# Tuning an antibody against a YueH-like protein

The target, a YueH-like protein from Bacillaceae: MKTRKSVVDGHELKIFLHENKKEELVLIAIPELEWSYALTYEEISNDFALLTESRMKERGIDSHEAAGFALRLLQWIREM

The starting antibody Fv: VH: QVQLVQSGAEVKKPGASVKVSCKASGYTLTSIFIHWVRQAPGQGLEWMGRIVLDDDETKYAPRLQDRVTMTRDTSTSTVYMELSSLRSEDTAVYYCARNGERDVTLEYWGQGTTVTVSS VL: DVVMTQSPLSLPVTLGQPASISCKSSQSLVDHFGFTFLNWFQQRPGQSPRRLIYEGSRRDSGVPDRFSGSGSGTDFTLKISRVEAEDVGVYYCMQDTLELATFGQGTRLEIK

Predicted starting complex, target first:
């Protein structure tokens, strides 16, 4: 399990990342946003940035900050 | 509209350093990836490195890692590439490039900065 | 280090005819998530590079549909279905794993 920290639109976030390669899933948890999510590898490769941005905006995060964070999060996932 | 504006042309002597700037117009650089790519006269493109502006993480091409430094100034929305111990082979056009809206690749390019290294 | 090899390096083409450019990598550019780290750029004479294709086959906004990218693993192709005069320039493939990136040598497209 990997842990990252970020400040996004004034919110201090702790991000927990876990890859289950056997089940082909990535688990993402951000407790400060009360958000957890299990993504298939297909969702990671196709829809991840747009899906993540949408969920961040549902929590009131500014759209530019949400877009940038989604790409950074994708980079962290790809580095696992 | 995203625009990357680079500093002007430089003429340097061997052994000197050069620092090229790249300023984003209309947006801050706090959550983006900026790459540097150079092109010697009549030659192809060479990737030099990139900086992530959220956390200052850098990656450099192995051939250049001992001579290149990338930094940022978020207050001015500007990134810098500094190349030290210049040689005539470093004569090139230096480009900055930024990731796309929903991808991490090089969608937006600066106009290029010509650096000439000559005795 | 990922080595990117383009062929041909020089490509003279008759106006209106198809063109095809090959790019081969020394290791797979498709990761276990299914991301393809292969991009294509066009550089017209005297201009900055312009992205054409990203993620193997995704056409950038404003790029004509006569441009297409295909391939997988280590073998990739950029195709132009009908070459136009404005297509003159040098074409580069590039891999970008986010750790390191490398360009192919370039393919100079000319109208004969």
């Amino acid at each position: 399990m990997k842990t990252r920290k970020s400040v996004v639109d004034g919110h201090e976030l702790k991000i927990f990342l876990h890859e289950n390669k056997k089940e082909e899933l990535v688990l993402i948890a951000i407790p400060e946003l009360e958000w957890s999510y299990a993504l298939t590898y297909e969702e990671i490769s196709n829809d991840f940035a747009l899906l993540t941005e949408s969920r961040m905006k549902e929590r009131g995060i500014d759209s530019h900050e949400a877009a940038g964070f989604a790409l950074r999060l994708l980079q962290w996932i790809r580095e696992m | 509209q995203v625009q990357l504006v680079q500093s002007g042309a430089e003429v340097k002597k061997p052994g000197a350093s050069v620092k090229v700037s790249c300023k984003a117009s209309g947006y801050t650089l706090t959550s983006i990836f900026i790459h540097w790519v150079r092109q010697a006269p009549g030659q192809g493109l060479e990737w030099m490195g990139r900086i992530v502006l959220d956390d200052d993480e850098t990656k450099y091409a192995p051939r250049l890692q001992d001579r290149v430094t990338m930094t940022r100034d978020t207050s001015t929305s500007t990134v810098y590439m500094e190349l030290s111990s210049l040689r005539s082979e470093d004569t090139a056009v230096y480009y900055c490039a930024r990731n796309g809206e929903r991808d991490v690749t090089l969608e937006y390019w600066g106009q290029g900065t010509t650096v000439t290294v000559s005795s | 280090d990922v080595v990117m090899t383009q062929s041909p390096l020089s490509l003279p083409v008759t106006l209106g005819q198809p063109a095809s450019i090959s790019c081969k990598s020394s290791q797979s550019l498709v990761d276990h998530f299914g991301f393809t780290f292969l991009n294509w750029f066009q550089q017209r004479p005297g201009q900055s590079p312009r992205r054409l294709i990203y993620e193997g086959s995704r056409r950038d906004s404003g790029v004509p549909d006569r441009f297409s990218g295909s391939g997988s693993g280590t073998d990739f192709t950029l195709k132009i279905s009908r070459v136009e005069a404005e297509d003159v320039g040098v074409y580069y493939c590039m891999q970008d794993t986010l750790e390191l990136a490398t360009f192919g040598q370039g393919t100079r497209l000319e109208i004969k």

The site is mostly helical. The antibody's heavy chain lies along the target from His64 to Gln75, placing acidic side chains around Arg72, and also reaches Leu50 and Glu53. The light chain covers Arg78 and a largely hydrophobic patch formed by Val26, Tyr41, Ile44 and Ile77.

Antibody residues carry H: for heavy or L: for light, while target residues have no prefix. Numbering runs sequentially along each chain. Every step modifies the best design so far, called the template. All structures and binding outcomes here are computed predictions, not measurements.

## 1. H:E57S and L:F35Q

Q: H:Glu57 forms a salt bridge with Arg72 but sits near the like-charged Glu79, while L:Phe35 rests against Ser45 and Arg78. What happens when both become neutral and polar?

A: The pair is predicted to be harmless, and the template stays. H:Ser57 only grazes Arg72, and L:Gln35 keeps Ser45 but loses Arg78. Relief from charge repulsion may offset the lost contacts.

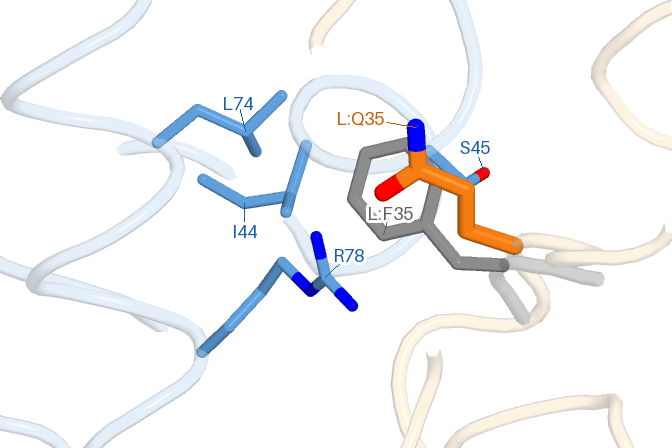
L:F35Q, with the old side chain in gray, the new one in orange, and target residues Ile44, Ser45, Leu74 and Arg78 in blue. Dashes in these pictures mark polar contacts in a single prediction; some don't hold up in repeat predictions, and the text doesn't count them.

## 2. H:V104L

Q: H:Val104, in CDR-H3, hardly reaches Leu71 and Arg78. How does leucine compare?

A: It scores far above the template and replaces it. H:Leu104 nestles against Leu71, Leu74, Gln75 and Arg78, so its extra carbon probably fills a gap on the helix face. Elsewhere, L:Leu98 leaves Arg78, and L:Glu99 moves against Glu79 despite their shared charge.

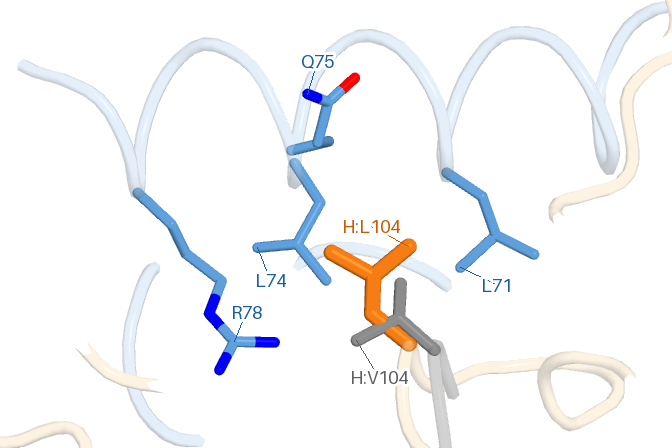
H:V104L beside Leu71, Leu74, Gln75 and Arg78.

## 3. H:T30Y and L:F33V

Q: H:Thr30 leans on Glu65. L:Phe33 touches Glu19, Val26, Tyr41, Ile44 and Ile77, and makes a backbone hydrogen bond with Ser45. What if the first grows and the second shrinks?

A: The design scores level with the template and is set aside. H:Tyr30 still meets Glu65, while L:Val33 keeps only Tyr41 and the hydrogen bond. The contacts don't explain why losing so much packing costs so little.

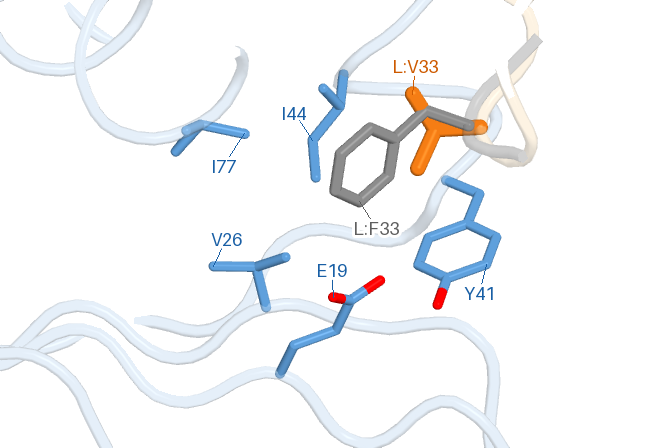
L:F33V among Glu19, Val26, Tyr41, Ile44 and Ile77.

## 4. L:F33I

Q: How does isoleucine fare in place of L:Phe33, whose ring spans the patch around Tyr41?

A: The change is predicted to be harmless, but is not kept. L:Ile33 holds Tyr41 and Ile44, and a salt bridge appears between H:Lys59 and Glu79. Partial hydrophobic cover may be enough here.

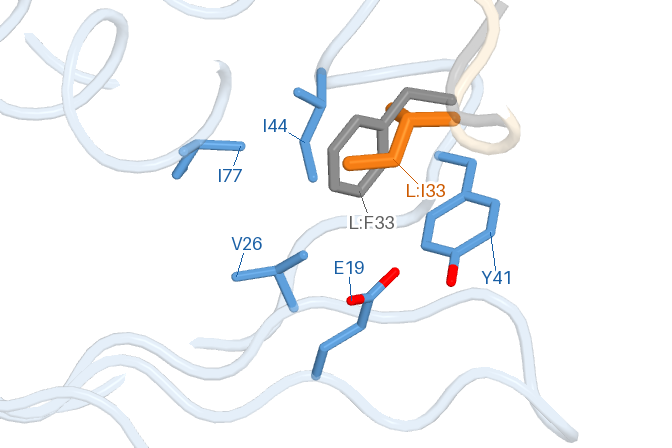
L:F33I among Glu19, Val26, Tyr41, Ile44 and Ile77.

## 5. H:T30I

Q: H:Thr30, in CDR-H1, lies against Glu65. What does a nonpolar isoleucine do there?

A: It makes no clear difference, so threonine stays. H:Ile30 merely brushes His64, while its neighbor H:Leu29 settles onto that histidine, perhaps trading one modest contact for another.

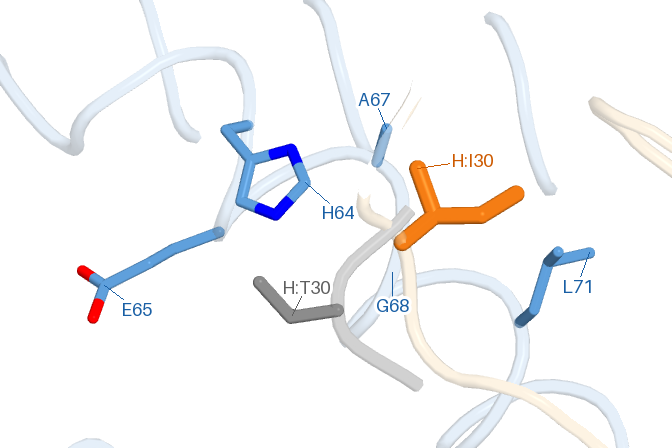
H:T30I near His64, Glu65, Ala67, Gly68 and Leu71.

## 6. L:F33L

Q: L:Phe33 covers the Tyr41 patch and has its backbone bond with Ser45. What about leucine?

A: This variant scores below the template and is dropped. L:Leu33 touches only Tyr41, and L:Leu98 replaces L:Glu99 in packing against Glu79. Valine keeps the Ser45 bond and isoleucine keeps Ile44, so leucine may suffer because it holds neither.

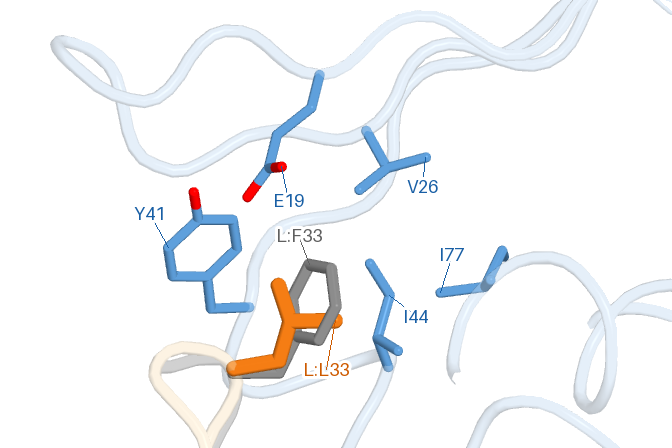
L:F33L among Glu19, Val26, Tyr41, Ile44 and Ile77.

## 7. H:T30M

Q: What if a long, flexible methionine replaces H:Thr30 next to Glu65?

A: The prediction is about the same, and the template stands. H:Met30 rests on His64 instead. With tyrosine and isoleucine also tolerated, this position seems undemanding in the current template.

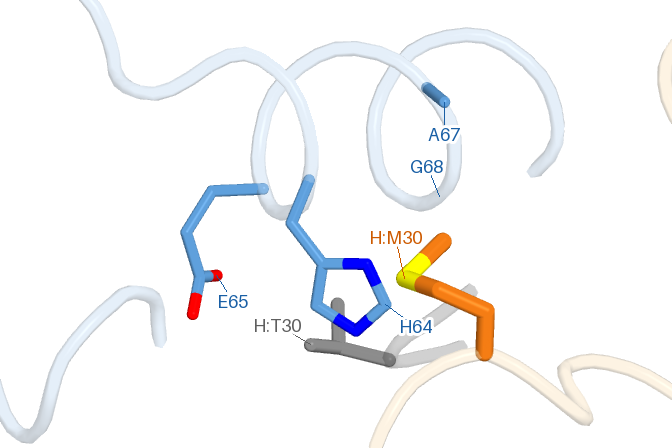
H:T30M near His64, Glu65, Ala67 and Gly68.

## 8. L:L98P

Q: L:Leu98, in CDR-L3, has no consistent contact with the target in this template. What does proline do in its place?

A: The change is predicted to be helpful and joins the template. L:Pro98 sits against Arg78 and Glu79. Meanwhile, the acidic L:Glu99 withdraws from Glu79, which gains a salt bridge with H:Lys59. Proline restricts the backbone, and may hold the loop in a shape that improves both packing and charge pairing.

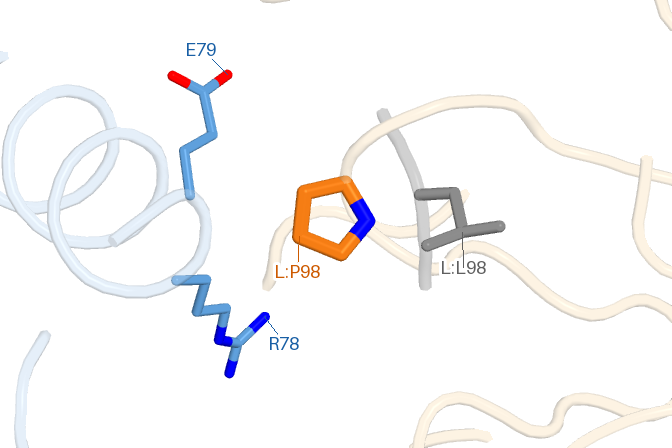
L:L98P beside Arg78 and Glu79, with the old binder laid onto the new pose.

## 9. L:L100S

Q: Nearby L:Leu100 also lacks a lasting target contact. How does a small, polar serine fare?

A: It is predicted to be harmless and is not carried forward. L:Ser100 stays clear of the target too, which probably explains the tie. A new salt bridge between L:Arg58 and Asp47 brings no evident benefit.

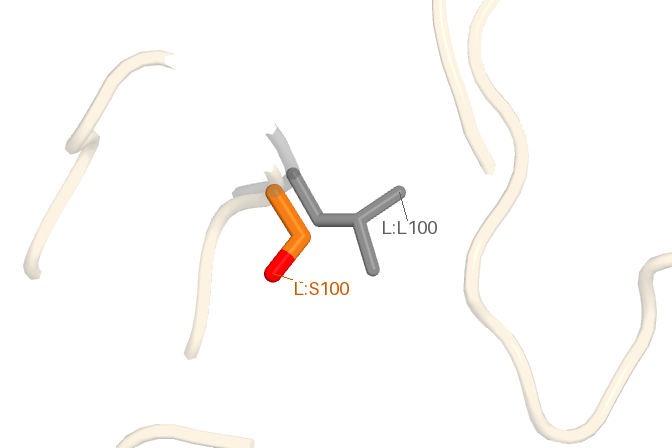
L:L100S, with no target residue close enough to draw.

## 10. H:V52I

Q: H:Val52, in CDR-H2, presses against Arg72. Does one more carbon matter?

A: The two designs score alike, and valine remains. H:Ile52 meets the same arginine, apparently finding nothing new to grip.

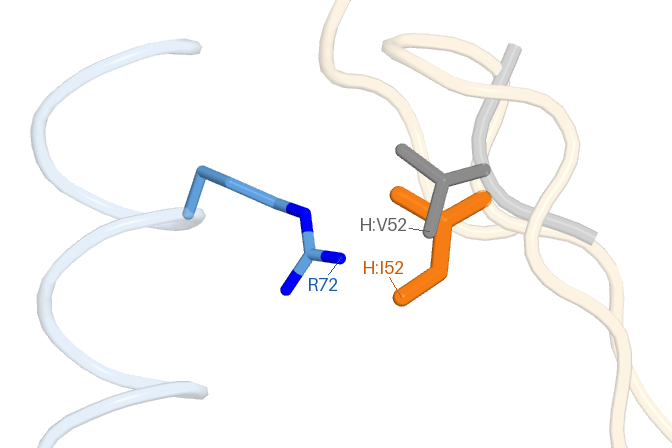
H:V52I beside Arg72.

## 11. H:L29Y

Q: H:Leu29 skims His64, Ala67, Gly68 and Leu71. What happens with a larger aromatic side chain?

A: The result is level with the template, which is retained. H:Tyr29 lies more firmly on His64 and Gly68, but H:Thr30 loses its packing with Glu65. The gain and loss may cancel.

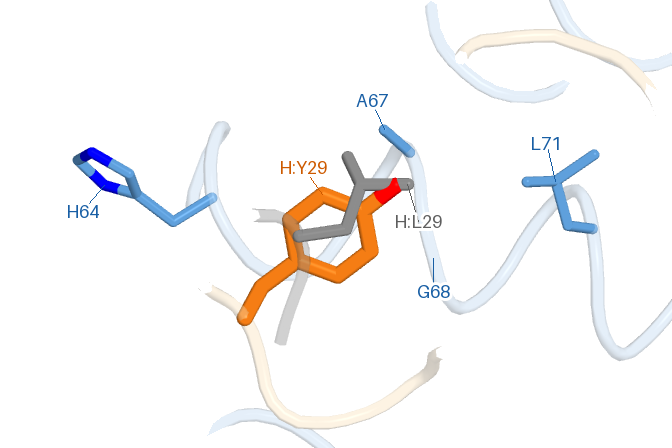
H:L29Y near His64, Ala67, Gly68 and Leu71.

## 12. L:F37Q and L:R58E

Q: L:Phe37 lies against Arg78, and L:Arg58 hydrogen-bonds to the backbone of Asn46. What follows from removing the ring and reversing the charge?

A: The pair is predicted to be harmful and is discarded. L:Gln37 scarcely reaches Arg78, and L:Glu58 has no stable partner on the target. Surrounding contacts shuffle: L:Asp31 gains a salt bridge with Arg78, for example, while H:Leu104 loses hold of that residue. Disturbed packing around Arg78 or the missing hydrogen bond could be responsible, but neither change is tested alone.

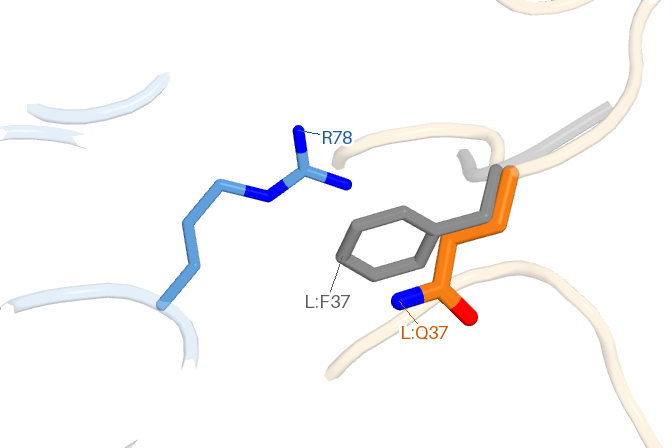
L:F37Q beside Arg78.

## 13. H:S31G and H:E101L

Q: H:Ser31 sits against Gly68, while H:Glu101 just grazes Leu71. What if the first loses its side chain and the second becomes hydrophobic?

A: Together they score above the template, and both are carried forward. H:Gly31 only brushes Gly68 and Leu71, and H:Leu101 is similarly light on Ala67 and Leu71. However, H:Thr28 and H:Thr30 now hydrogen-bond to Glu65, and H:Thr30 shifts its packing to Gly68, although H:Phe33 loses Leu71. Glycine may let CDR-H1 settle against the helix, or leucine may suit the nonpolar surroundings better than a charge does. The credit belongs to the pair.

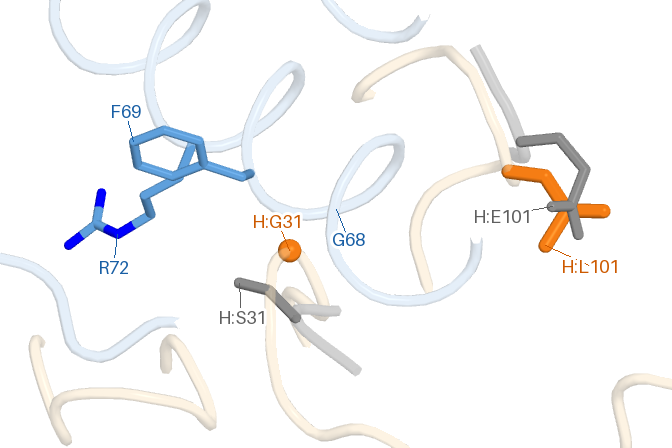
H:S31G and H:E101L, shown with Gly68, Phe69 and Arg72.

## 14. L:F33L on the current template

Q: L:Phe33 still spans the Tyr41 patch and bonds with Ser45. How does leucine behave now that other loops have changed?

A: It again scores below the template, so phenylalanine stays. L:Leu33 keeps only Tyr41, and H:Thr28 loses its bond to Glu65. L:Phe35 picks up Ile44 and Leu74 without making up the difference. The repeat suggests that leucine's shape fits this patch poorly.

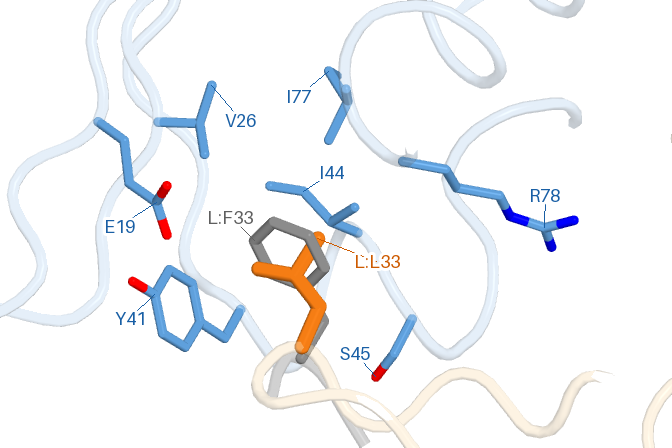
L:F33L among Glu19, Val26, Tyr41, Ile44, Ser45, Ile77 and Arg78.

## 15. H:R102W and H:L104F

Q: H:Arg102 touches Leu50 and forms a salt bridge with Glu53, while H:Leu104 meets Leu71, Leu74, Gln75 and Arg78. What do aromatic rings do at both positions?

A: The combination is predicted to be harmful, and neither change is kept. H:Trp102 spreads over Ala49, Leu50, Glu53 and Ala67 but cannot form the salt bridge, and H:Phe104 has the same partners as leucine. Lost charge pairing or crowding may outweigh the added contacts, which include a hydrogen bond between H:Glu57 and Gln75.

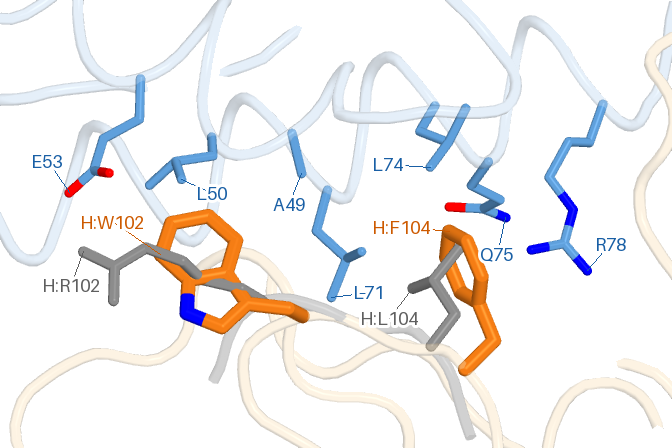
H:R102W and H:L104F with Ala49, Leu50, Glu53, Leu71, Leu74, Gln75 and Arg78.

## The resulting design

The best design is the template from step 13, carrying H:S31G, H:E101L, H:V104L and L:L98P. It scores far above the start, and its interface is predicted with confidence.

Its sequence: VH: QVQLVQSGAEVKKPGASVKVSCKASGYTLTGIFIHWVRQAPGQGLEWMGRIVLDDDETKYAPRLQDRVTMTRDTSTSTVYMELSSLRSEDTAVYYCARNGLRDLTLEYWGQGTTVTVSS VL: DVVMTQSPLSLPVTLGQPASISCKSSQSLVDHFGFTFLNWFQQRPGQSPRRLIYEGSRRDSGVPDRFSGSGSGTDFTLKISRVEAEDVGVYYCMQDTPELATFGQGTRLEIK

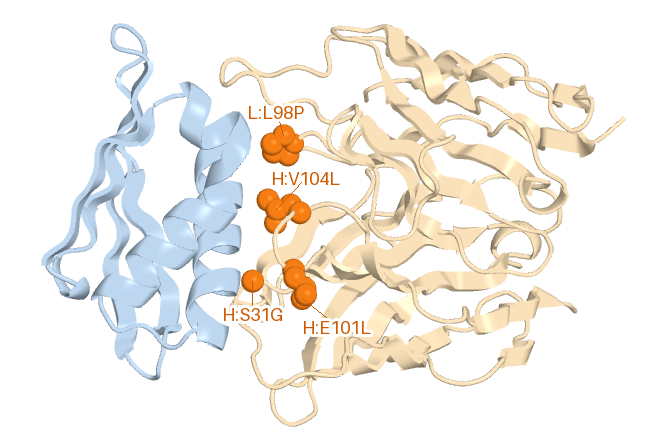
The whole final complex, with the target in pale blue, the binder in pale orange, and side chains that differ from the start as orange spheres.

## What this target wants

Above all, the predictions favor leucine at H:104, long enough to reach the helix face formed by Leu71, Leu74, Gln75 and Arg78. They also favor proline at L:98 beside Arg78 and Glu79, and glycine at H:31 together with leucine at H:101.

Complementary charges surround that center in the final model. H:Asp54, H:Asp55 and H:Glu57 pair with Arg72, H:Arg50 and H:Lys59 with Glu79, and H:Arg102 with Glu53. On the light chain, L:Phe37 lies against Arg78, and phenylalanine at L:33 covers the Tyr41 patch most fully, though isoleucine is tolerated, as is valine alongside H:T30Y.

The predictions argue against leucine at L:33, against combining L:F37Q with L:R58E, and against combining H:R102W with H:L104F. Extra bulk at H:29, H:30 or H:52 brings no predicted gain, so a larger side chain seems worthwhile only where it has a gap to fill.